Residue replacements in a nanobody designed against a Fomitopsidaceae SHSP domain-containing protein

The surface that the nanobody covers is formed by β-strands, a short helical stretch and neighbouring loops, and it mixes hydrophobic, polar and charged side chains. It belongs to an SHSP (small heat shock protein) domain-containing protein from Fomitopsidaceae, of which the sequence below may represent a single domain.

Target sequence: MFMQRSSEQYTFCARVPKGLSTEMVTVYVKRGCRLAVVADAWHLEHDAHCKWEIGFTPGDVNLSAVHVLLDASGNLTLNVPRRGLVSEEHALPTFL

Starting nanobody (VHH): QVQLQESGGGLVQAGGSLRLSCAASGSISSINNRGWYRQAPGKEREFVAAINSNGGTLYADSVKGRFTISRDNAKNTVYLQMNSLKPEDTAVYYCAVKLLDERGTRYWGQGTQVTVSS

Predicted starting complex, target first:
């Protein structure tokens, strides 16, 4: 999973197996300002199960406004809006 | 361990409707995906419908517009509303749960028979 950041948002990108759709991506917020993303292929003979967990600095992001897209080529994009309340020097997302 | 119990199967005339239920019990995390599969005699098990914990749904092309999957999280139960049934829908219907932990473990029910007469 790759990250790009701007003053307005973090963008996370990952590759997932073909045959998944956006409806098969589950995003949920965990305690401690963490975000879990699961891409799971329920209909394939060989199960595809991809999970990422990302920790954010408290106050840096709006976890209620996360947006996820999965295109037909298997490119998963996760956009996490920033609040602008944390300096860039201290705003470092952690992959867990 | 997860236990799944299907119910609601039976014999119905073509064009009719049935509603399948699948109650889950045991050690289930709150974040899980649920699904229905079916297997006709002499055929491989095939995907029918699935629903994720966010309410996203996916249907096999053969059932789109006729079947509706839904879930009641308070009862830990998933439903399959089957309308406009055809003889080709005759099969044993299995429910499944897939836990969204690191292993992605899938559990199966014992199945319920659906028979559609012409």
């Amino acid at each position: 999973m790759f990250m790009q950041r701007s003053s307005e948002q973090y963008t996370f990108c990952a590759r997932v197996p073909k045959g998944l759709s956006t409806e098969m991506v589950t995003v949920y917020v965990k305690r401690g300002c963490r975000l879990a993303v699961v891409a799971d292929a329920w209909h394939l003979e060989h199960d595809a199960h991809c999970k990422w967990e990302i920790g954010f600095t408290p106050g840096d992001v709006n976890l209620s406004a996360v947006h996820v897209l999965l295109d037909a080529s298997g490119n998963l994009t996760l956009n996490v809006p920033r609040r602008g309340l944390v300096s860039e020097e201290h705003a470092l997302p952690t992959f867990l | 361990q997860v236990q799944l119990q299907e119910s609601g199967g039976g014999l119905v005339q073509a064009g009719g409707s049935l509603r399948l239920s699948c109650a889950a019990s045991g050690s289930i995390s709150s974040i899980n995906n649920r699904g229905w599969y079916r297997q006709a005699p002499g055929k491989e098990r095939e995907f029918v419908a699935a629903i994720n914990s966010n309410g996203g749904t996916l249907y096999a092309d053969s059932v789109k517009g006729r079947f509706t999957i839904s879930r009641d999280n308070a009862k830990n139960t998933v439903y399959l509303q089957m309308n406009s049934l055809k003889p080709e829908d005759t099969a044993v219907y299995y429910c499944a749960v897939k836990l969204l932990d690191e292993r992605g473990t899938r559990y199966w029910g014992q199945g319920t028979q659906v028979t559609v007469s012409s």

Numbering is sequential along each chain and follows no antibody scheme. The target's strands contribute T26, Y28, K30, V38, D40, H49 and K51, its helical stretch E23 and M24, and its loops G19, L20, V25, W42, H43, D47 and A48. Every structure and effect on binding described here is computed, and none is measured. Each variant makes one replacement in the best binder so far, the incumbent, and is compared with it. The first incumbent is the starting nanobody, which cannot be placed reliably on the target.

1. A50I, in CDR2, leaves predicted affinity about the same. The larger, branched side chain rests against target W42, but the starting design offers no dependable contacts for comparison. This hydrophobic contact brings no evident advantage, and alanine stays.

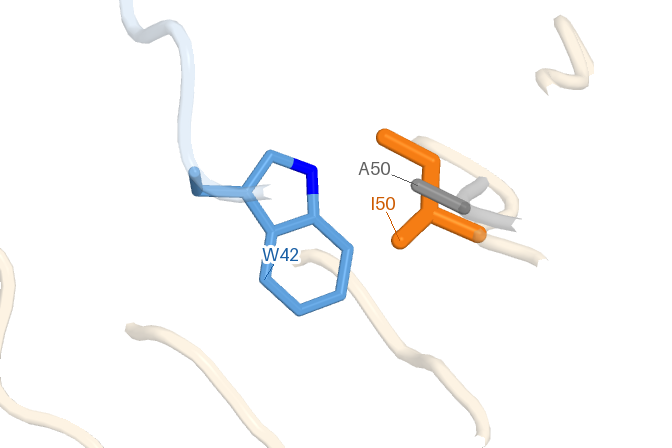
A50I beside target W42, with the old side chain gray, the new one orange and target residues blue, as in all close-ups. Here and below, any dashes link polar atoms that lie close in one sampled model; some don't hold up in repeat predictions, and the text doesn't count them.

2. I31F, in CDR1, is predicted to bind about as well as the starting design. An aromatic ring takes the place of an aliphatic side chain, but the binder's placement is uncertain with either, so there are no contacts to interpret. The replacement is dropped.

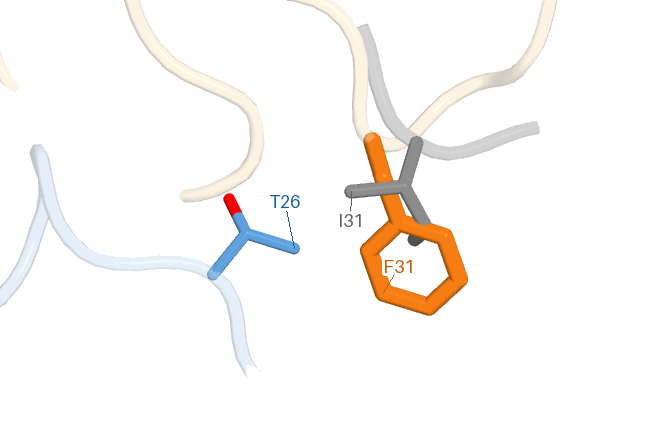
I31F near target T26, with the old binder superposed on the new pose.

3. With T57W, in CDR2, predicted binding is essentially unchanged. Tryptophan offers much more surface for burial than threonine, yet the nanobody still has no well-defined position on the target. The starting design remains the incumbent.

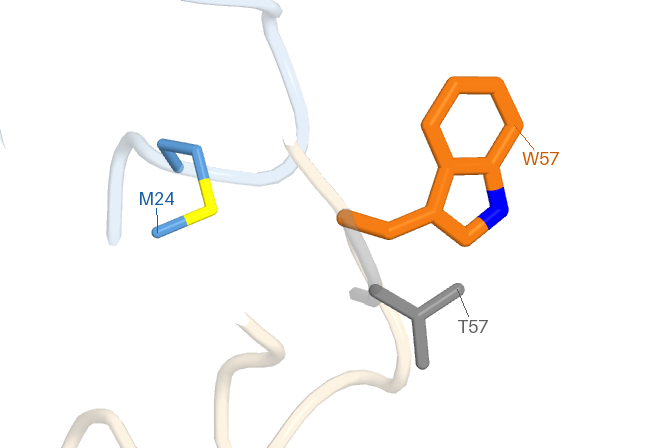
T57W shown with target M24.

4. G104E, in CDR3, gives a better predicted binder. The complex now takes a defined arrangement, in which the glutamate lies against target H49 and close to the like charge of target D47. The histidine contact, or a stiffer loop once glycine is gone, may outweigh the expected repulsion. This variant becomes the incumbent.

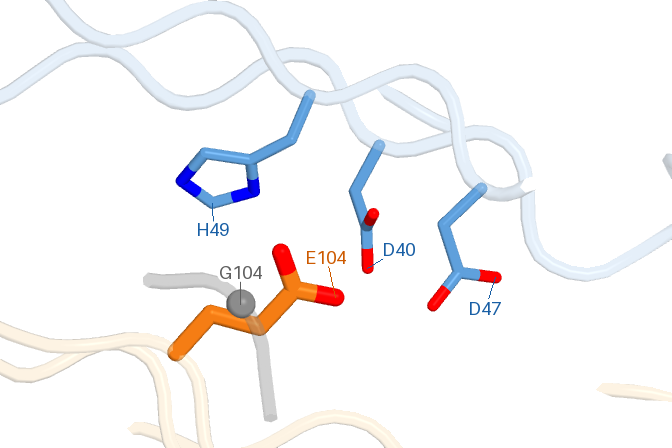
G104E with target D40, D47 and H49.

5. D101E, in CDR3, makes little difference to predicted affinity. The aspartate hydrogen-bonds through its backbone to target K51, whereas the longer glutamate leans on target Y28. Elsewhere, binder F47 and A50 come against target W42 and M24, respectively, and target T26 gains a hydrogen bond from binder N52 while losing contact with binder N54. These exchanges appear to cancel, and aspartate is retained.

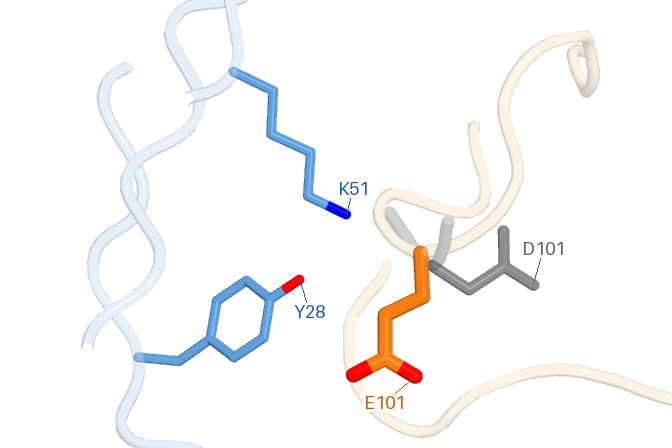
D101E with target Y28 and K51.

6. D101Y, at the same position, is predicted to bind worse. The incumbent's backbone hydrogen bond to target K51 can no longer be traced, because the whole placement becomes uncertain. Since glutamate is tolerated and tyrosine is not, the position may favor a negative charge near the target's lysines, or lack room for a ring.

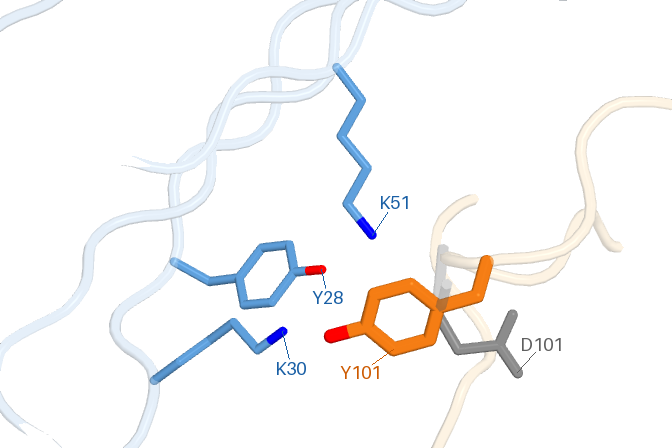
D101Y superposed on the earlier design's pose, with target Y28, K30 and K51.

7. Predicted affinity is far lower with N54I, in CDR2. The asparagine touches target T26 and hydrogen-bonds to the backbone of target V27, while the isoleucine variant finds no reliable orientation. A hydrocarbon side chain cannot satisfy a polar backbone group, which plausibly contributes to the loss.

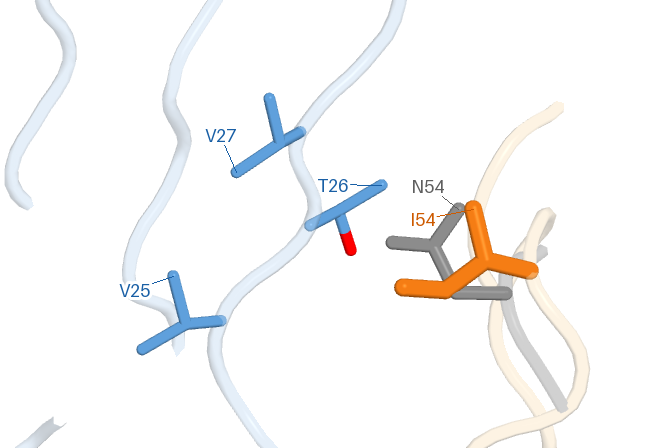
N54I with target V25, T26 and V27.

8. N54L yields a poorer predicted binder, although the drop is smaller than with isoleucine. Leucine resembles asparagine in shape but lacks the amide that reaches the backbone of target V27, and the complex is again ill defined. The two variants suggest that polarity matters here in this incumbent, with branching near the main chain an added cost. Asparagine stays.

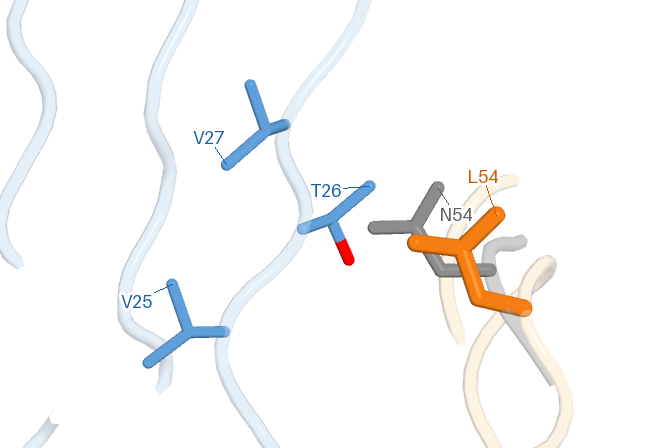
N54L with target V25, T26 and V27.

9. L100V, in CDR3, lowers predicted affinity. The leucine sits against target T26 and V38, and its backbone hydrogen-bonds to target Y28; with valine, no trustworthy arrangement emerges. Both residues are hydrophobic, so the shorter valine probably lacks the reach or shape to meet the strand surface.

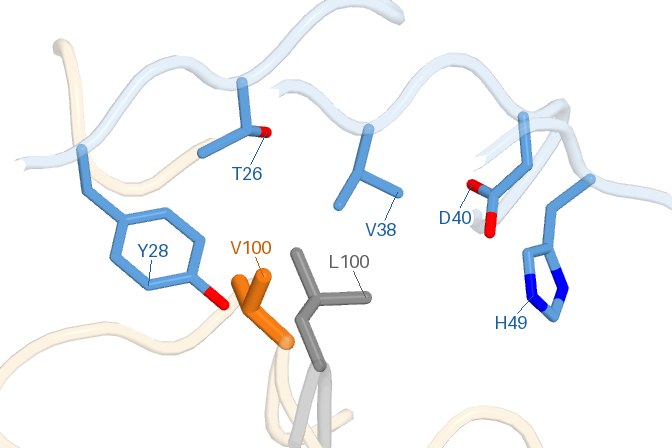
L100V among target T26, Y28, V38, D40 and H49.

10. The CDR1 variant N33W is predicted to bind worse. The asparagine contacts target W42, and although two tryptophans can stack in principle, this variant cannot be positioned with confidence. A bulky indole may not fit the space beside the target's ring.

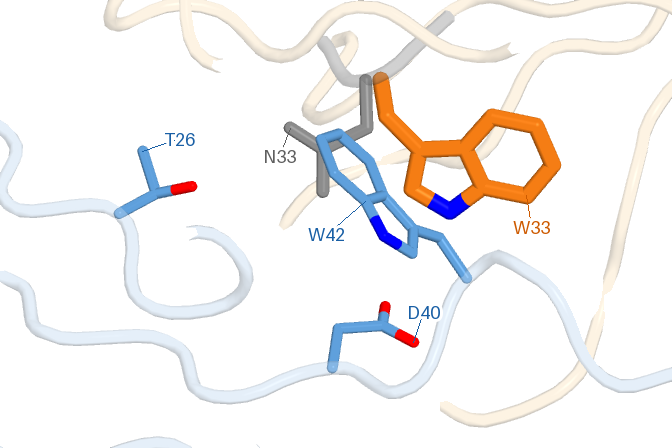
N33W with target T26, D40 and W42.

11. R34L, also in CDR1, is an equivalent predicted binder, or nearly so. Arginine and leucine each only graze target W42, which suggests that this side chain contributes little to the interface. Binder L100 gains contact with target Y28, and binder R106 a hydrogen bond to the backbone of target L44, without net benefit. The incumbent stands.

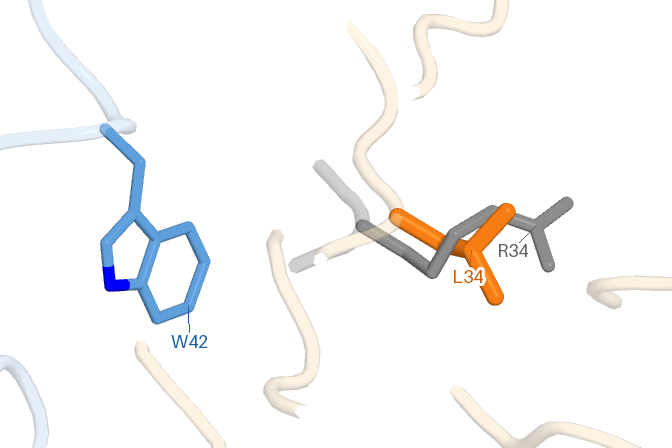
R34L shown with target W42.

12. K98L, in CDR3, makes a poorer predicted binder. The lysine lies along target D40 and W42 and forms salt bridges with target D40 and D47. Leucine keeps a hydrocarbon surface but cannot pair with either carboxylate, and the binder's placement becomes doubtful. Loss of the positive charge is the likely cause.

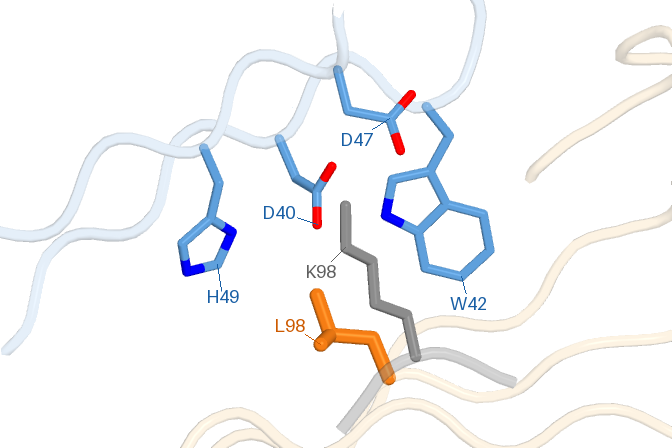
K98L with target D40, W42, D47 and H49.

13. G35N, in CDR1, is predicted to bind far worse. The glycine makes only glancing contact with target W42, and the asparagine variant has no settled position. So slight a contact does not itself explain the loss. The absence of a side chain may leave room for the target's ring or for the binder's own neighbouring residues.

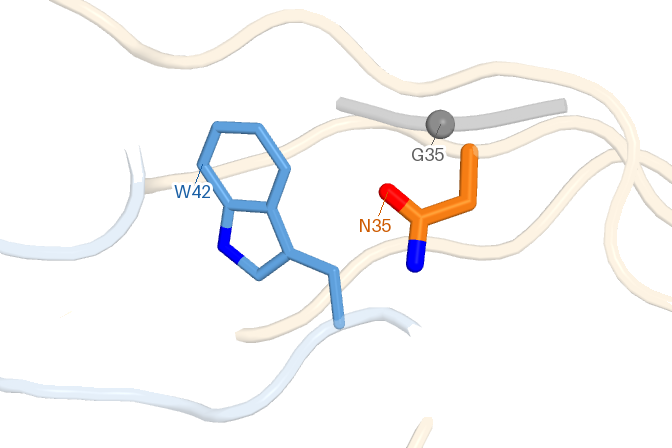
G35N shown with target W42.

14. With K98R, predicted affinity is higher. Arginine preserves the lysine's salt bridges to target D40 and D47 and its contacts with target D40 and W42, and also reaches target H49. Its broad, flat guanidinium group seems well suited to this acidic and aromatic patch. Binder N33 gains a hydrogen bond to target D40, and binder F47 meets target W42. In exchange, binder N52 loses its bond to the backbone of target V25, and binder N54 its contacts with target T26 and V27, so those particular interactions appear dispensable here. K98R joins G104E in the incumbent.

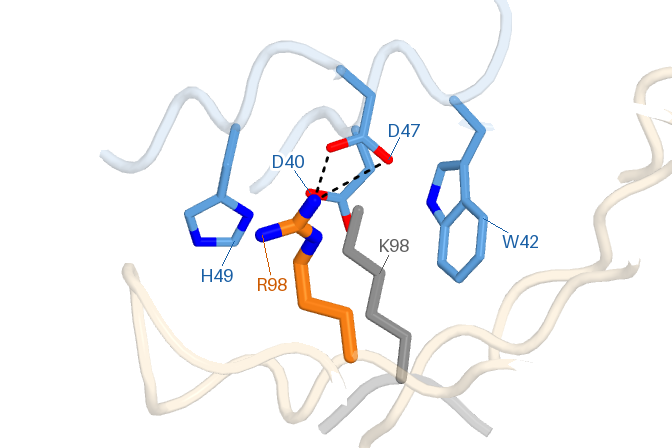
K98R with target D40, W42, D47 and H49.

15. R98Y is a far poorer predicted binder than the new incumbent. Tyrosine could in principle lie against target W42 and H49 as arginine does, but it cannot form the salt bridges to target D40 and D47, and no dependable complex results. Together with K98L, this points to a need for positive charge that neither aliphatic nor aromatic bulk meets.

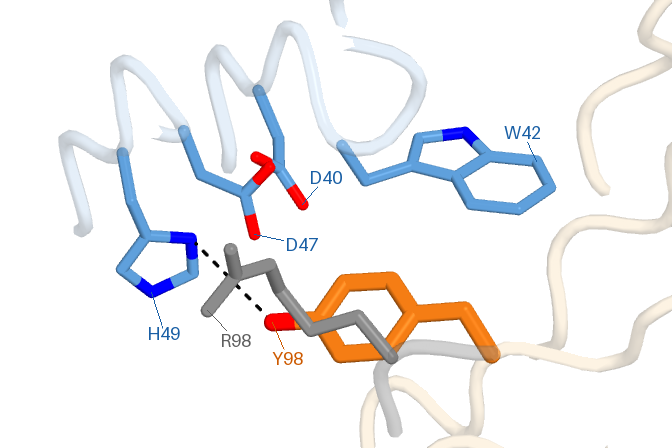
R98Y with target D40, W42, D47 and H49.

16. R103G, in CDR3, is predicted to bind better. The arginine rests on target H49 and K51, whereas the glycine makes no persistent contact in this variant. Binder A50 replaces binder L58 against target M24, and binder N52 gains a hydrogen bond to target E23. Removing a positive charge from beside target K51 may relieve repulsion, or glycine may let the loop settle more easily. The replacement is carried forward.

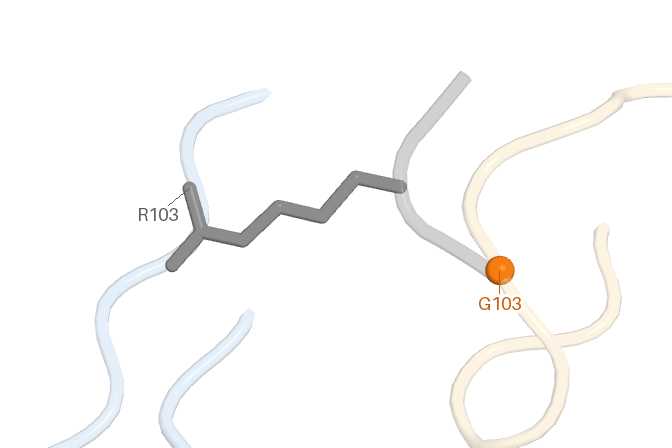
R103G with the old binder superposed on the new pose and no target residue near enough to be drawn.

17. N33S, in CDR1, raises predicted affinity. The asparagine hydrogen-bonds to target D40 and touches target W42, while the smaller serine fits against both and hydrogen-bonds to both. The nanobody also shifts: its N32 gains hydrogen bonds to target T26 and D40, and its N52 meets target M24. Binder I31 and A50 part from target Y28 and M24, respectively, and binder Y37 loses its bond to the backbone of target W42. Read alongside N33W, the result suggests that a small polar residue allows a closer fit, though the wider rearrangement may contribute. This variant becomes the incumbent.

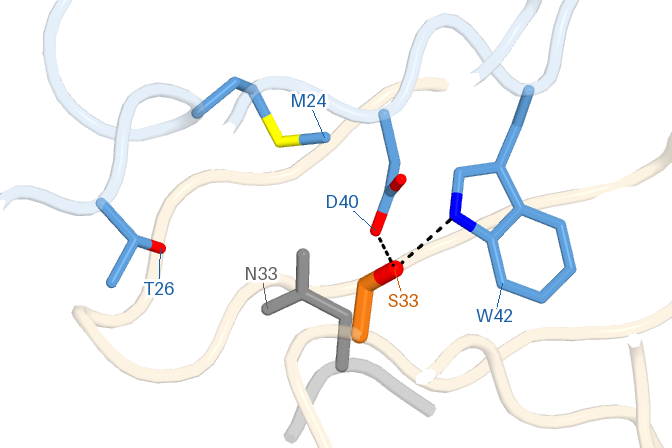
N33S with target M24, T26, D40 and W42.

18. For L58S, in CDR2, predicted affinity is much lower. In the incumbent the leucine spans target M24, W42 and H43, but serine reaches only M24. Binder Y37 regains its hydrogen bond to the backbone of target W42, while binder N54 loses one to the backbone of target E23. The loss of nonpolar cover over the two rings probably accounts for much of the decline, and leucine is kept.

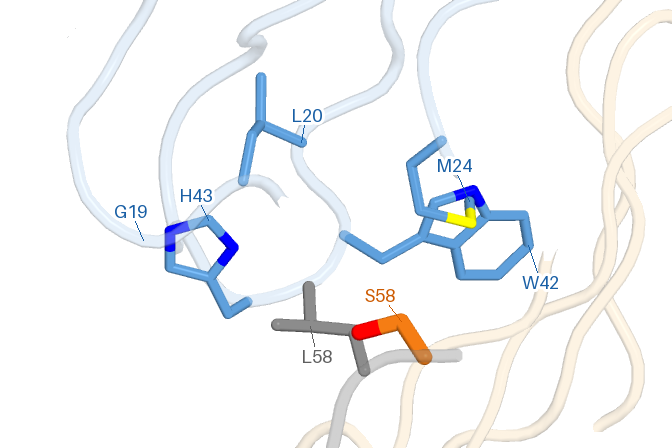
L58S with target G19, L20, M24, W42 and H43.

The best design overall is variant 17, which combines N33S, K98R, R103G and G104E. It is predicted to bind far better than the starting nanobody, although confidence in its modelled interface is only moderate.

Final nanobody: QVQLQESGGGLVQAGGSLRLSCAASGSISSINSRGWYRQAPGKEREFVAAINSNGGTLYADSVKGRFTISRDNAKNTVYLQMNSLKPEDTAVYYCAVRLLDEGETRYWGQGTQVTVSS

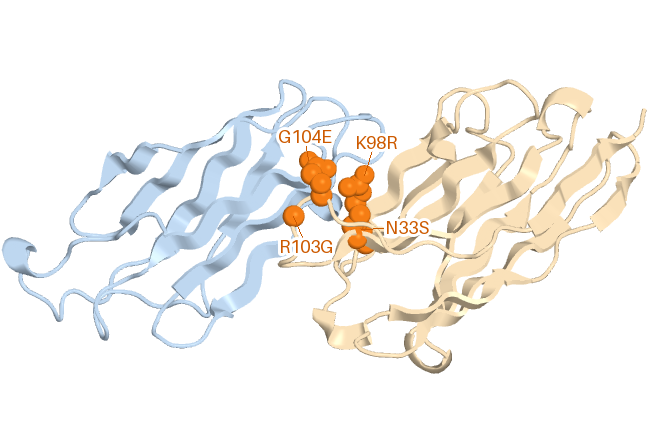
The whole final complex, with the target pale blue, the binder pale orange and side chains that differ from the start as orange spheres.

The predictions favor a binder that surrounds target W42 and supplies polar partners for the nearby target D40. Binder S33, Y37, F47, A50, L58, A96 and R98 all contact the tryptophan, so framework residues share the work with the CDRs. Position 58 is better served by leucine than by a short polar side chain. Position 33 favors a small hydrogen-bonding residue, which engages target D40 together with binder N32. Position 98 favors a positive charge, with arginine ahead of lysine, although in the final model it lies against target D40 and W42 without the earlier salt bridges.

Around this centre, binder N52 and N54 offer amides to the backbone of target E23, and N54 also to that of target V25. Binder L100 provides hydrophobic reach to target Y28, and the acidic binder D101 pairs with target K30 and K51. Binder G103 hydrogen-bonds through its backbone to target H49, while binder E104 bonds to the backbone of target D47, A48 and H49 despite the like charge nearby.

The predictions argue against bulk at binder position 33, replacing the glycine at 35 with asparagine, aliphatic residues at 54, shortening the leucines at 58 or 100, uncharged residues at 98, tyrosine at 101 and arginine at 103. Larger hydrophobic residues at 31, 50 and 57, tried only in the starting design, bring no predicted gain. On this surface, the models favor matched size, charge and hydrogen bonding over added hydrophobic bulk.